# Varying a minibinder against an AsnC family regulator

The target is an AsnC family transcriptional regulator from Flavobacteriaceae.

Target sequence: MENLDNTDLQILKQLQQDSNISIKDLAAKLFLTATPVYERIKRLEREGYIMKYVALLDKKKLNRGMTVFCNVRLKEHAKNVGANFVKDIVALPEIIECYNIAGDYDFMLKILVADMASYQDFVMNKLSTIENIGNTQSVFVMGEIKHSTELSF

Starting minibinder: GREKWEALRRVTRKFHELFSVFFRWLFSKSEDREILERVLREVEKLEGRVLELIKEFYSRFEVTPNEEKYIEMILQYIAWILRVLRERRAQ

In silico complex, binder last:
């Protein structure tokens, strides 16, 4: 059953939009004083509903404007090769997401780099060094239509 | 609409065939010269087909800035693949 009341949900909703809001301003919106709002936020953090706070960065301004989804097929599965592959992938900072997927490929990677030359370098100098990759498919992003971290309540 | 999406999809599929031939060779770590020659010939053949599909796409449709950027990325990537193969052959 749901362990969150409506006040908890409103706090989560507001923090998803702007976590830099002061406790005073948030409390005013909820018709509460600051102390009970602070205590609820700490409980939400403690219970894992709020995992962490991070800034959202402008990828283009920080020279990470190229997104590539890379599908990977491993050579073999009989040797627990997937676990070694995952270990190697997690170590590469250009890879910001990795999913074990069904179908003709085993994993889907989301890769952020500056441009095509950077992607070529990443492939040749980093990805190609990972053992047991049998094949890959680079899927270039033509445009980012929507990107959101927000959960709907 | 649908005809444009299908035409661009054909370009992408042929590019992925080219990419697959190259990357299977790359990850095999083969040093066999005969294999390299076969891979190079196949990639050159696939490049020719990709170029034909791109030319057809431009002749039939107005190309948006995003589509043009995408096609340029494909062409840059193919050029790089061929450079890698040809440089390896020269060694």
């Amino acid at each position: 059953m749901e362990n969150l009341d409506n006040t908890d949900l409103q706090i989560l909703k507001q923090l998803q939009q702007d976590s830099n809001i002061s406790i005073k301003d948030l409390a005013a919106k909820l018709f509460l004083t600051a102390t009970p709002v602070y205590e609820r936020i700490k409980r939400l953090e403690r219970e894992g509903y709020i995992m962490k706070y991070v800034a959202l960065l402008d990828k283009k301004k920080l020279n990470r404007g190229m997104t590539v989804f890379c599908n990977v097929r491993l050579k073999e599965h009989a040797k627990n090769v997937g676990a070694n592959f995952v270990k190697d992938i997690v170590a590469l900072p250009e890879i910001i997401e990795c999913y074990n997927i069904a179908g003709d490929y085993d994993f889907m990677l989301k890769i952020l780099v500056a441009d095509m030359a950077s992607y070529q370098d990443f492939v040749m100098n980093k990805l190609s060094t990972i053992e047991n990759i049998g094949n890959t498919q680079s899927v270039f992003v033509m445009g980012e239509i929507k990107h959101s971290t927000e959960l709907s309540f | 609409g649908r005809e444009k999406w299908e035409a661009l999809r054909r370009v992408t599929r042929k590019f992925h065939e080219l990419f697959s031939v190259f990357f299977r060779w790359l990850f095999s770590k083969s040093e066999d010269r005969e294999i390299l020659e076969r891979v190079l010939r196949e990639v050159e053949k696939l490049e020719g087909r990709v170029l034909e599909l791109i030319k057809e796409f431009y002749s039939r449709f107005e190309v948006t800035p995003n589509e043009e950027k995408y096609i340029e990325m494909i062409l840059q990537y193919i050029a790089w693949i061929l450079r890698v193969l040809r440089e390896r052959r020269a060694q």

Every structure and binding effect described here is computed, not measured.

## 1. R24H

Arg24, on the binder's first helix, lies against the target's Asn135. Changing it to histidine leaves the score about level, so the start remains the working design. The shorter His24 only grazes target Gly134 and Asn135, which suggests that arginine's contact adds little.

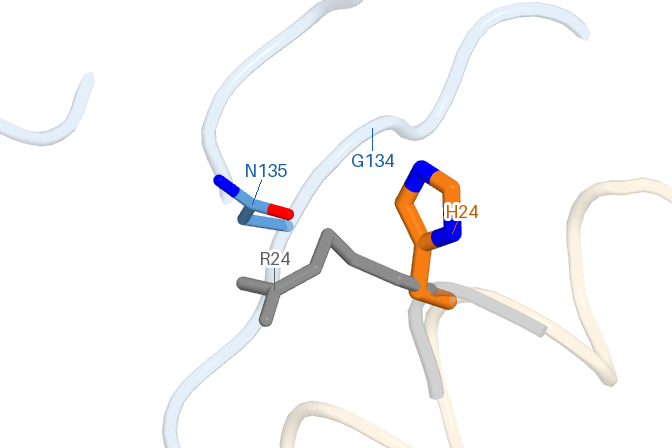
R24H beside target Gly134 and Asn135, with the old side chain gray, the new one orange and target residues blue. The close-ups each come from a single predicted structure, whose polar contacts are dashed; the text goes by what most predictions agree on, which may be fewer bonds.

## 2. F15W

Tryptophan replaces the binder's Phe15, a first-helix residue resting on target Phe140. Predicted stability hardly changes, and phenylalanine stays. Trp15 meets the same partner, so the larger ring seems to find nothing extra to hold.

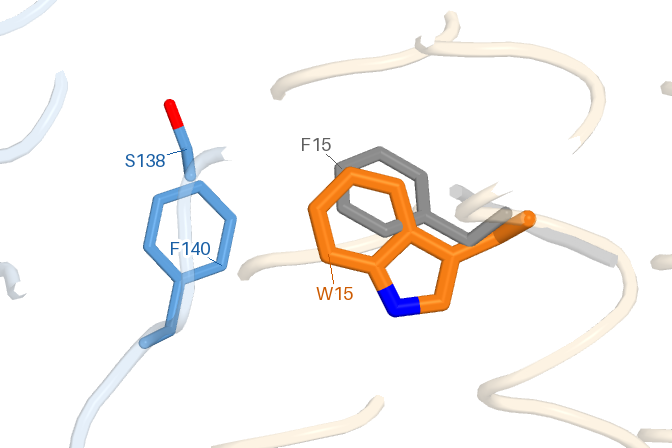
F15W with target Ser138 and Phe140.

## 3. L8F

Early in the same helix, Leu8 touches target Met142, and this candidate makes it phenylalanine. The score does not separate the two, so leucine is retained. Phe8 also contacts Met142, whose flexible side chain may accommodate either hydrophobic shape.

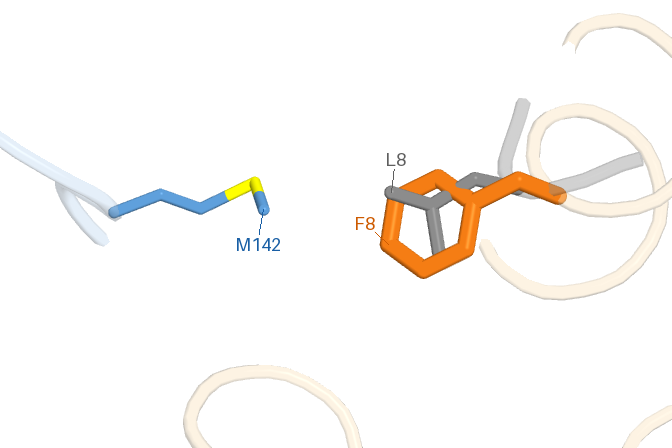
L8F next to target Met142.

## 4. F15R

The binder's Phe15, the ring against target Phe140, now becomes arginine. This candidate ties with the working design and is set aside. Arg15 still lies along Phe140 and hydrogen-bonds to the backbone of target Ser138, while binder His16 loses its hydrogen bonds to that backbone and to target Gln137. The gains and losses may cancel.

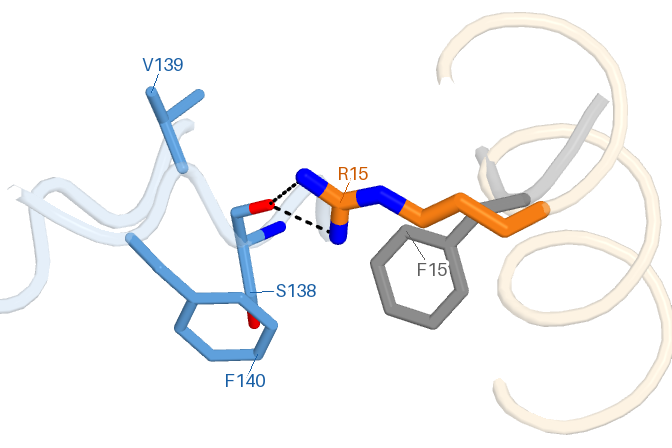
F15R with target Ser138, Val139 and Phe140.

## 5. F23M

Phe23, on the binder's first helix, sits against target Val123. Methionine here is predicted to stabilize the complex, and F23M enters the working design.

Met23 keeps the Val123 contact. Nearby, binder Phe19 trades target Thr136 and Gln137 for Phe140, while binder Gln76 reaches target Met116 and binder His16 loses its hydrogen bond to Gln137. A slimmer, flexible hydrophobic side chain may let the helices settle more comfortably, though no single contact accounts for the gain.

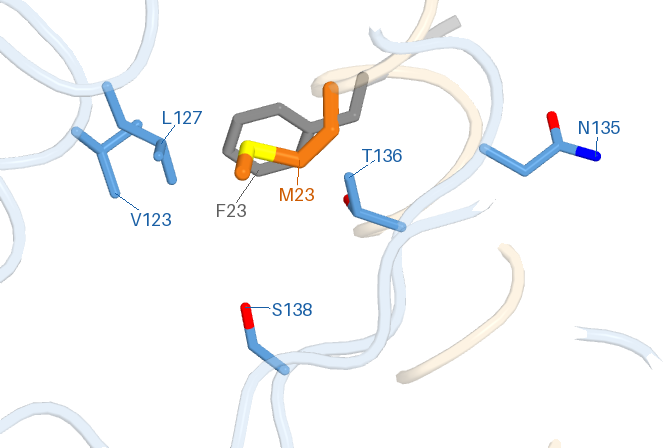
F23M among target Val123, Leu127, Asn135, Thr136 and Ser138.

## 6. S28N

At the end of the binder's first helix, Ser28 only brushes target Lys75. Asparagine makes no appreciable difference to the score and is not adopted. Asn28 does hydrogen-bond to Lys75, but such a bond may do little more than replace those both groups make with water.

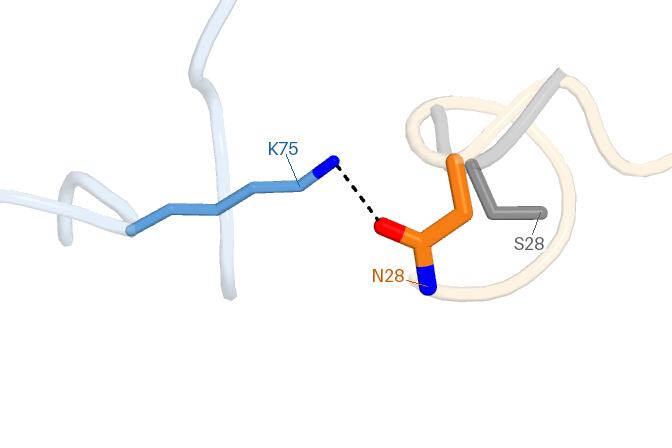
S28N beside target Lys75.

## 7. V84A

This mutation puts alanine in place of Val84, which contacts target Met124 from the binder's third helix. The candidate is far inferior by the score, so valine stays.

Ala84 scarcely reaches Met124. The contacts of binder Phe19, Met73 and Gln76 with target Phe140, Met142 and Met116, respectively, also disappear, although Phe19 and binder His16 recover earlier ones. The penalty may reflect this wider rearrangement in this particular design, beyond the smaller side chain itself.

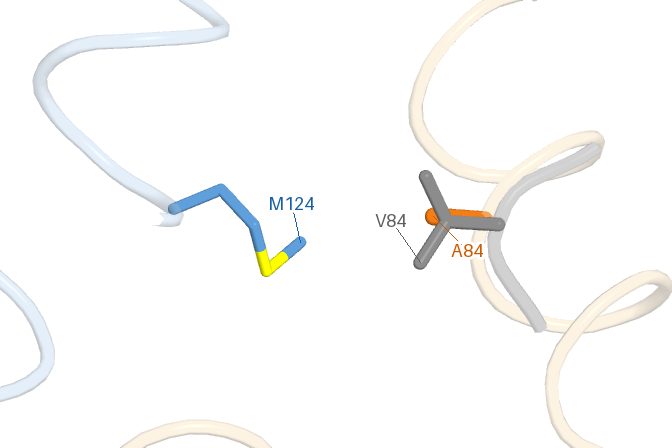
V84A next to target Met124.

## 8. F19E

In the working design, Phe19 on the first helix leans on target Phe140. Swapping it for glutamate is predicted to stabilize the complex greatly, and the working design becomes F19E+F23M.

Glu19 fits against target Gln137 and Ser138, hydrogen-bonding to the serine's side chain and backbone. Binder His16 and Ser20 regain hydrogen bonds to target Gln137 and Asn135, and binder Leu8 returns to target Met142, while binder Met73 and Gln76 slip off Met142 and Met116. The likely reason for the gain is that this stretch of target strand offers polar groups that a carboxylate can satisfy and a phenyl ring cannot.

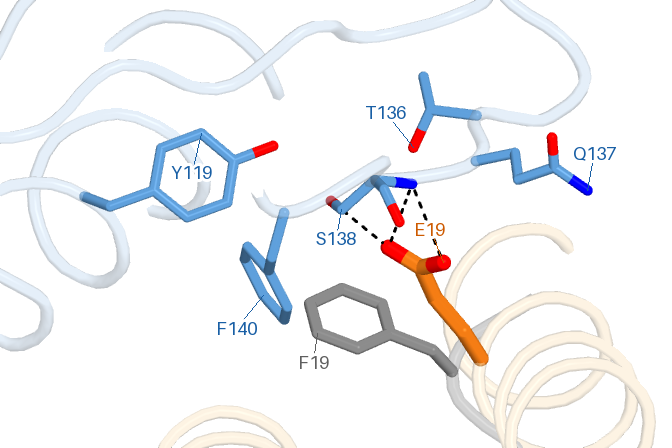
F19E with target Tyr119, Thr136, Gln137, Ser138 and Phe140.

## 9. M73Y

Met73, on the binder's third helix, spans target Met116 and Phe140. Tyrosine scores about the same and is not carried forward. Tyr73 keeps those partners and adds target Met66, so this hydrophobic patch may already be adequately covered.

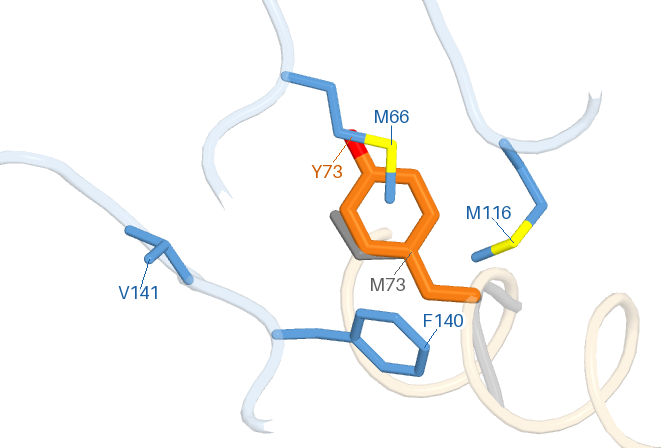
M73Y among target Met66, Met116, Phe140 and Val141.

## 10. V84S

Serine now replaces the binder's Val84, the neighbor of target Met124. Predicted stability is essentially unchanged, and the working design keeps valine.

Like alanine, Ser84 makes only glancing contact with Met124, so losing that contact cannot by itself explain the V84A result. Glu19 is now present and might make the interface more forgiving, but the contacts do not settle the question.

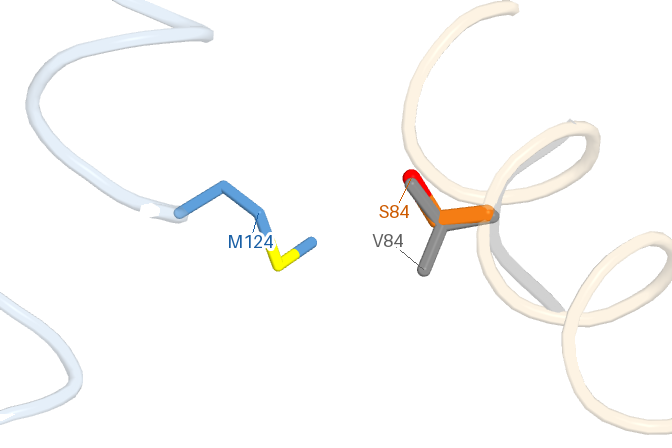
V84S next to target Met124.

## 11. Y70L

The binder's Tyr70, on the third helix, covers target Phe140 and Met142. With leucine there, the candidate is neither superior nor inferior by the score, and tyrosine remains. Leu70 holds only Met142, and binder His16 loses its hydrogen bond to target Gln137. Other binder residues still surround Phe140, which may soften the loss.

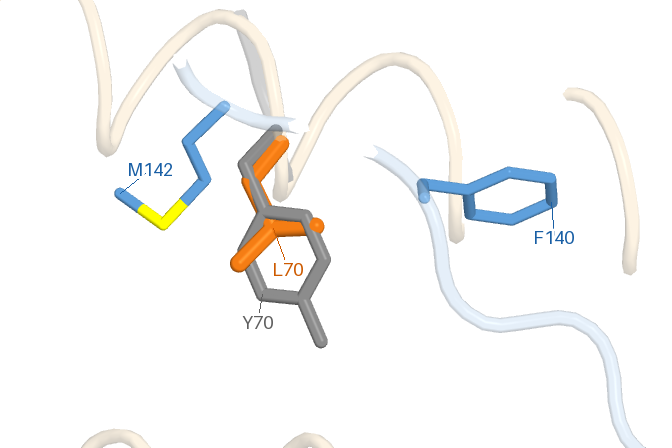
Y70L with target Phe140 and Met142.

## 12. Q76H

Histidine takes the place of Gln76, a third-helix residue that skims target Met116 and Gln120. The score holds steady, as does the working design. His76 is just as loosely engaged, suggesting a peripheral position.

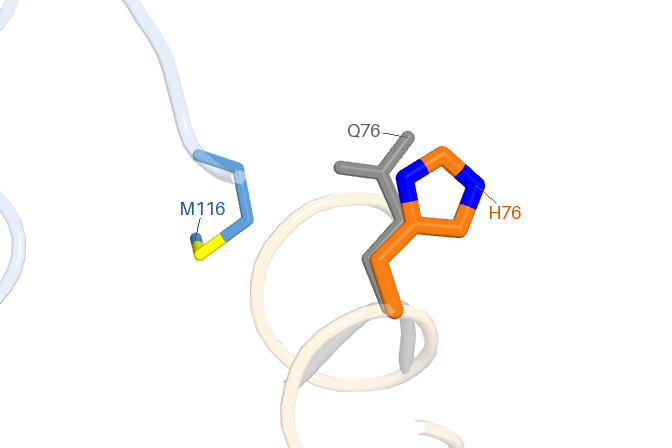
Q76H near target Met116.

## 13. R83Q

Farther along that binder helix, Arg83 has only faint contact with target Gln120. Mutation to glutamine is predicted to be neutral and is not kept. Gln83 has no lasting target partner, so the positive charge appears dispensable.

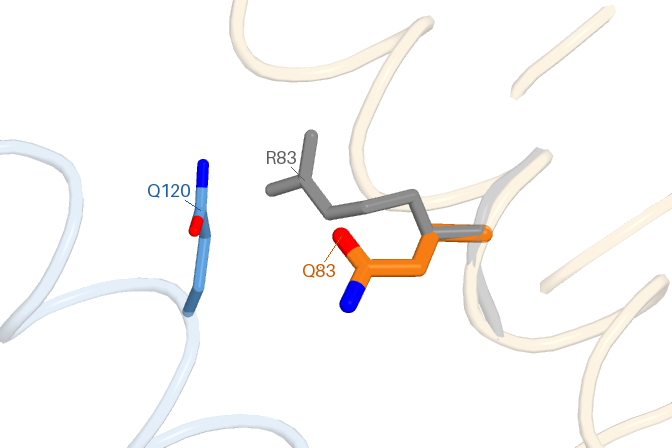
R83Q near target Gln120.

## 14. F27M

Late in the binder's first helix, Phe27 nestles among target Leu127, Ser128, Ile133, Gly134 and Thr136. Methionine comes out even by the score, and phenylalanine is retained.

Met27 gives up Leu127 and Thr136 but keeps the rest, and its backbone hydrogen-bonds to target Lys75. Binder Met23 picks up Thr136, perhaps compensating for the missing ring.

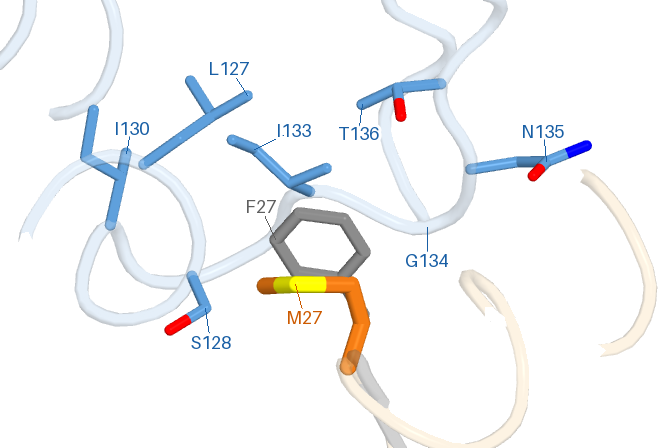
F27M among target Leu127, Ser128, Ile130, Ile133, Gly134, Asn135 and Thr136.

## 15. H16N

His16, on the first helix, rests against target Gln137 and hydrogen-bonds to it and to the backbone of target Ser138. Asparagine has little effect on predicted stability, so histidine stays. Asn16 touches Gln137 without those bonds, which may matter little while binder Glu19 engages the same strand.

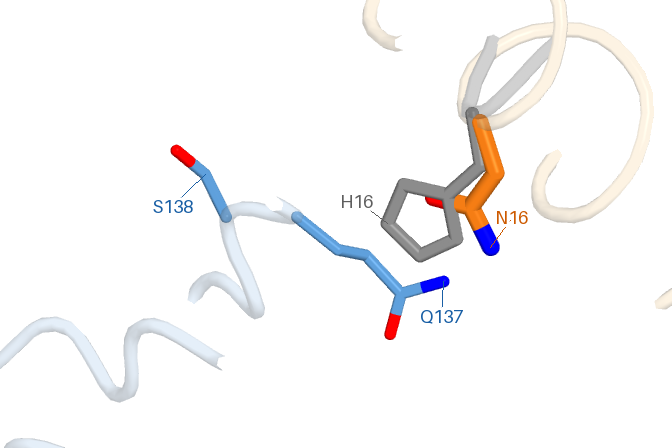
H16N with target Gln137 and Ser138.

## 16. N66R

Asn66, early in the binder's third helix, just reaches target Met142, and this candidate makes it arginine. The score is much the same, and the mutation is left out. The longer Arg66 lies across target Met142 and Gly143, but ordering such a flexible side chain may offset the added contact.

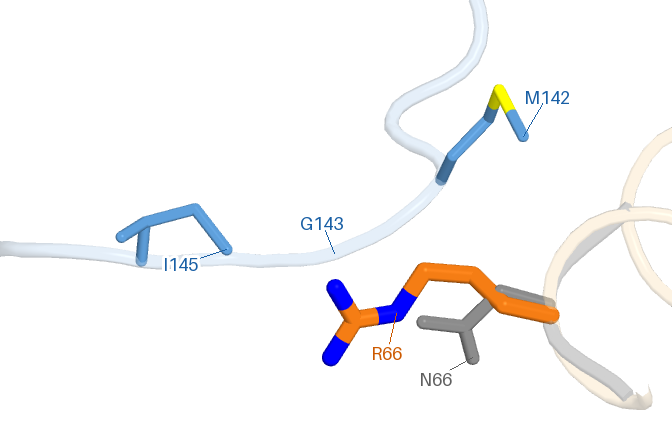
N66R with target Met142, Gly143 and Ile145.

## The resulting design

The best design overall is F19E+F23M. It is far superior to the start by the score, and its interface is predicted with confidence.

Final sequence: GREKWEALRRVTRKFHELESVFMRWLFSKSEDREILERVLREVEKLEGRVLELIKEFYSRFEVTPNEEKYIEMILQYIAWILRVLRERRAQ

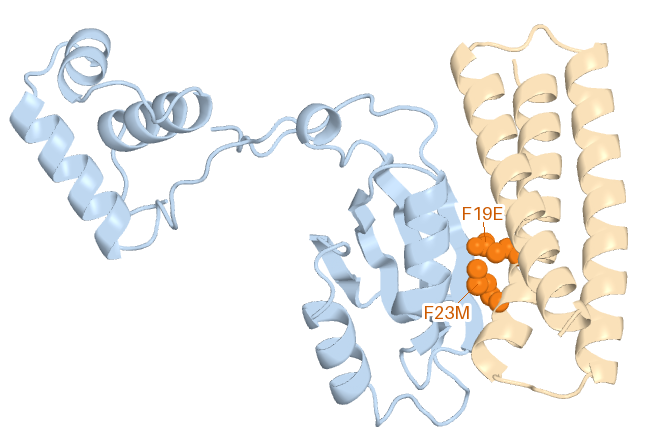
The whole final complex, with the target pale blue, the binder pale orange and the side chains of F19E+F23M as orange spheres.

## What this target wants from a binder

The predictions favor polar partners for the target strand from Asn135 to Ser138, with hydrophobic side chains on the surfaces around it. The clearest preferences are on the binder's first helix: glutamate at position 19 to hydrogen-bond with target Ser138, and methionine at 23 against target Val123. Phenylalanine is less favored at both.

In the model, binder Leu8, Phe15, Tyr70 and Met73 cover the target's Phe140 and Met142 region, while binder Phe27 sits by target Leu127 and Ile133. These positions each tolerate another sizable side chain, even arginine at 15. Binder Leu26, Tyr77 and Trp80 lie along the target helix that carries Gln120 and Met124, though no candidate tests them. Valine is the prudent choice at binder position 84, since alanine is strongly disfavored in one background even though serine is tolerated in another.

The predictions give no reason to add bulk to patches already covered, or to chase peripheral contacts from binder positions 28, 66, 76 and 83. They favor matching the chemistry and shape of the target at positions 19 and 23.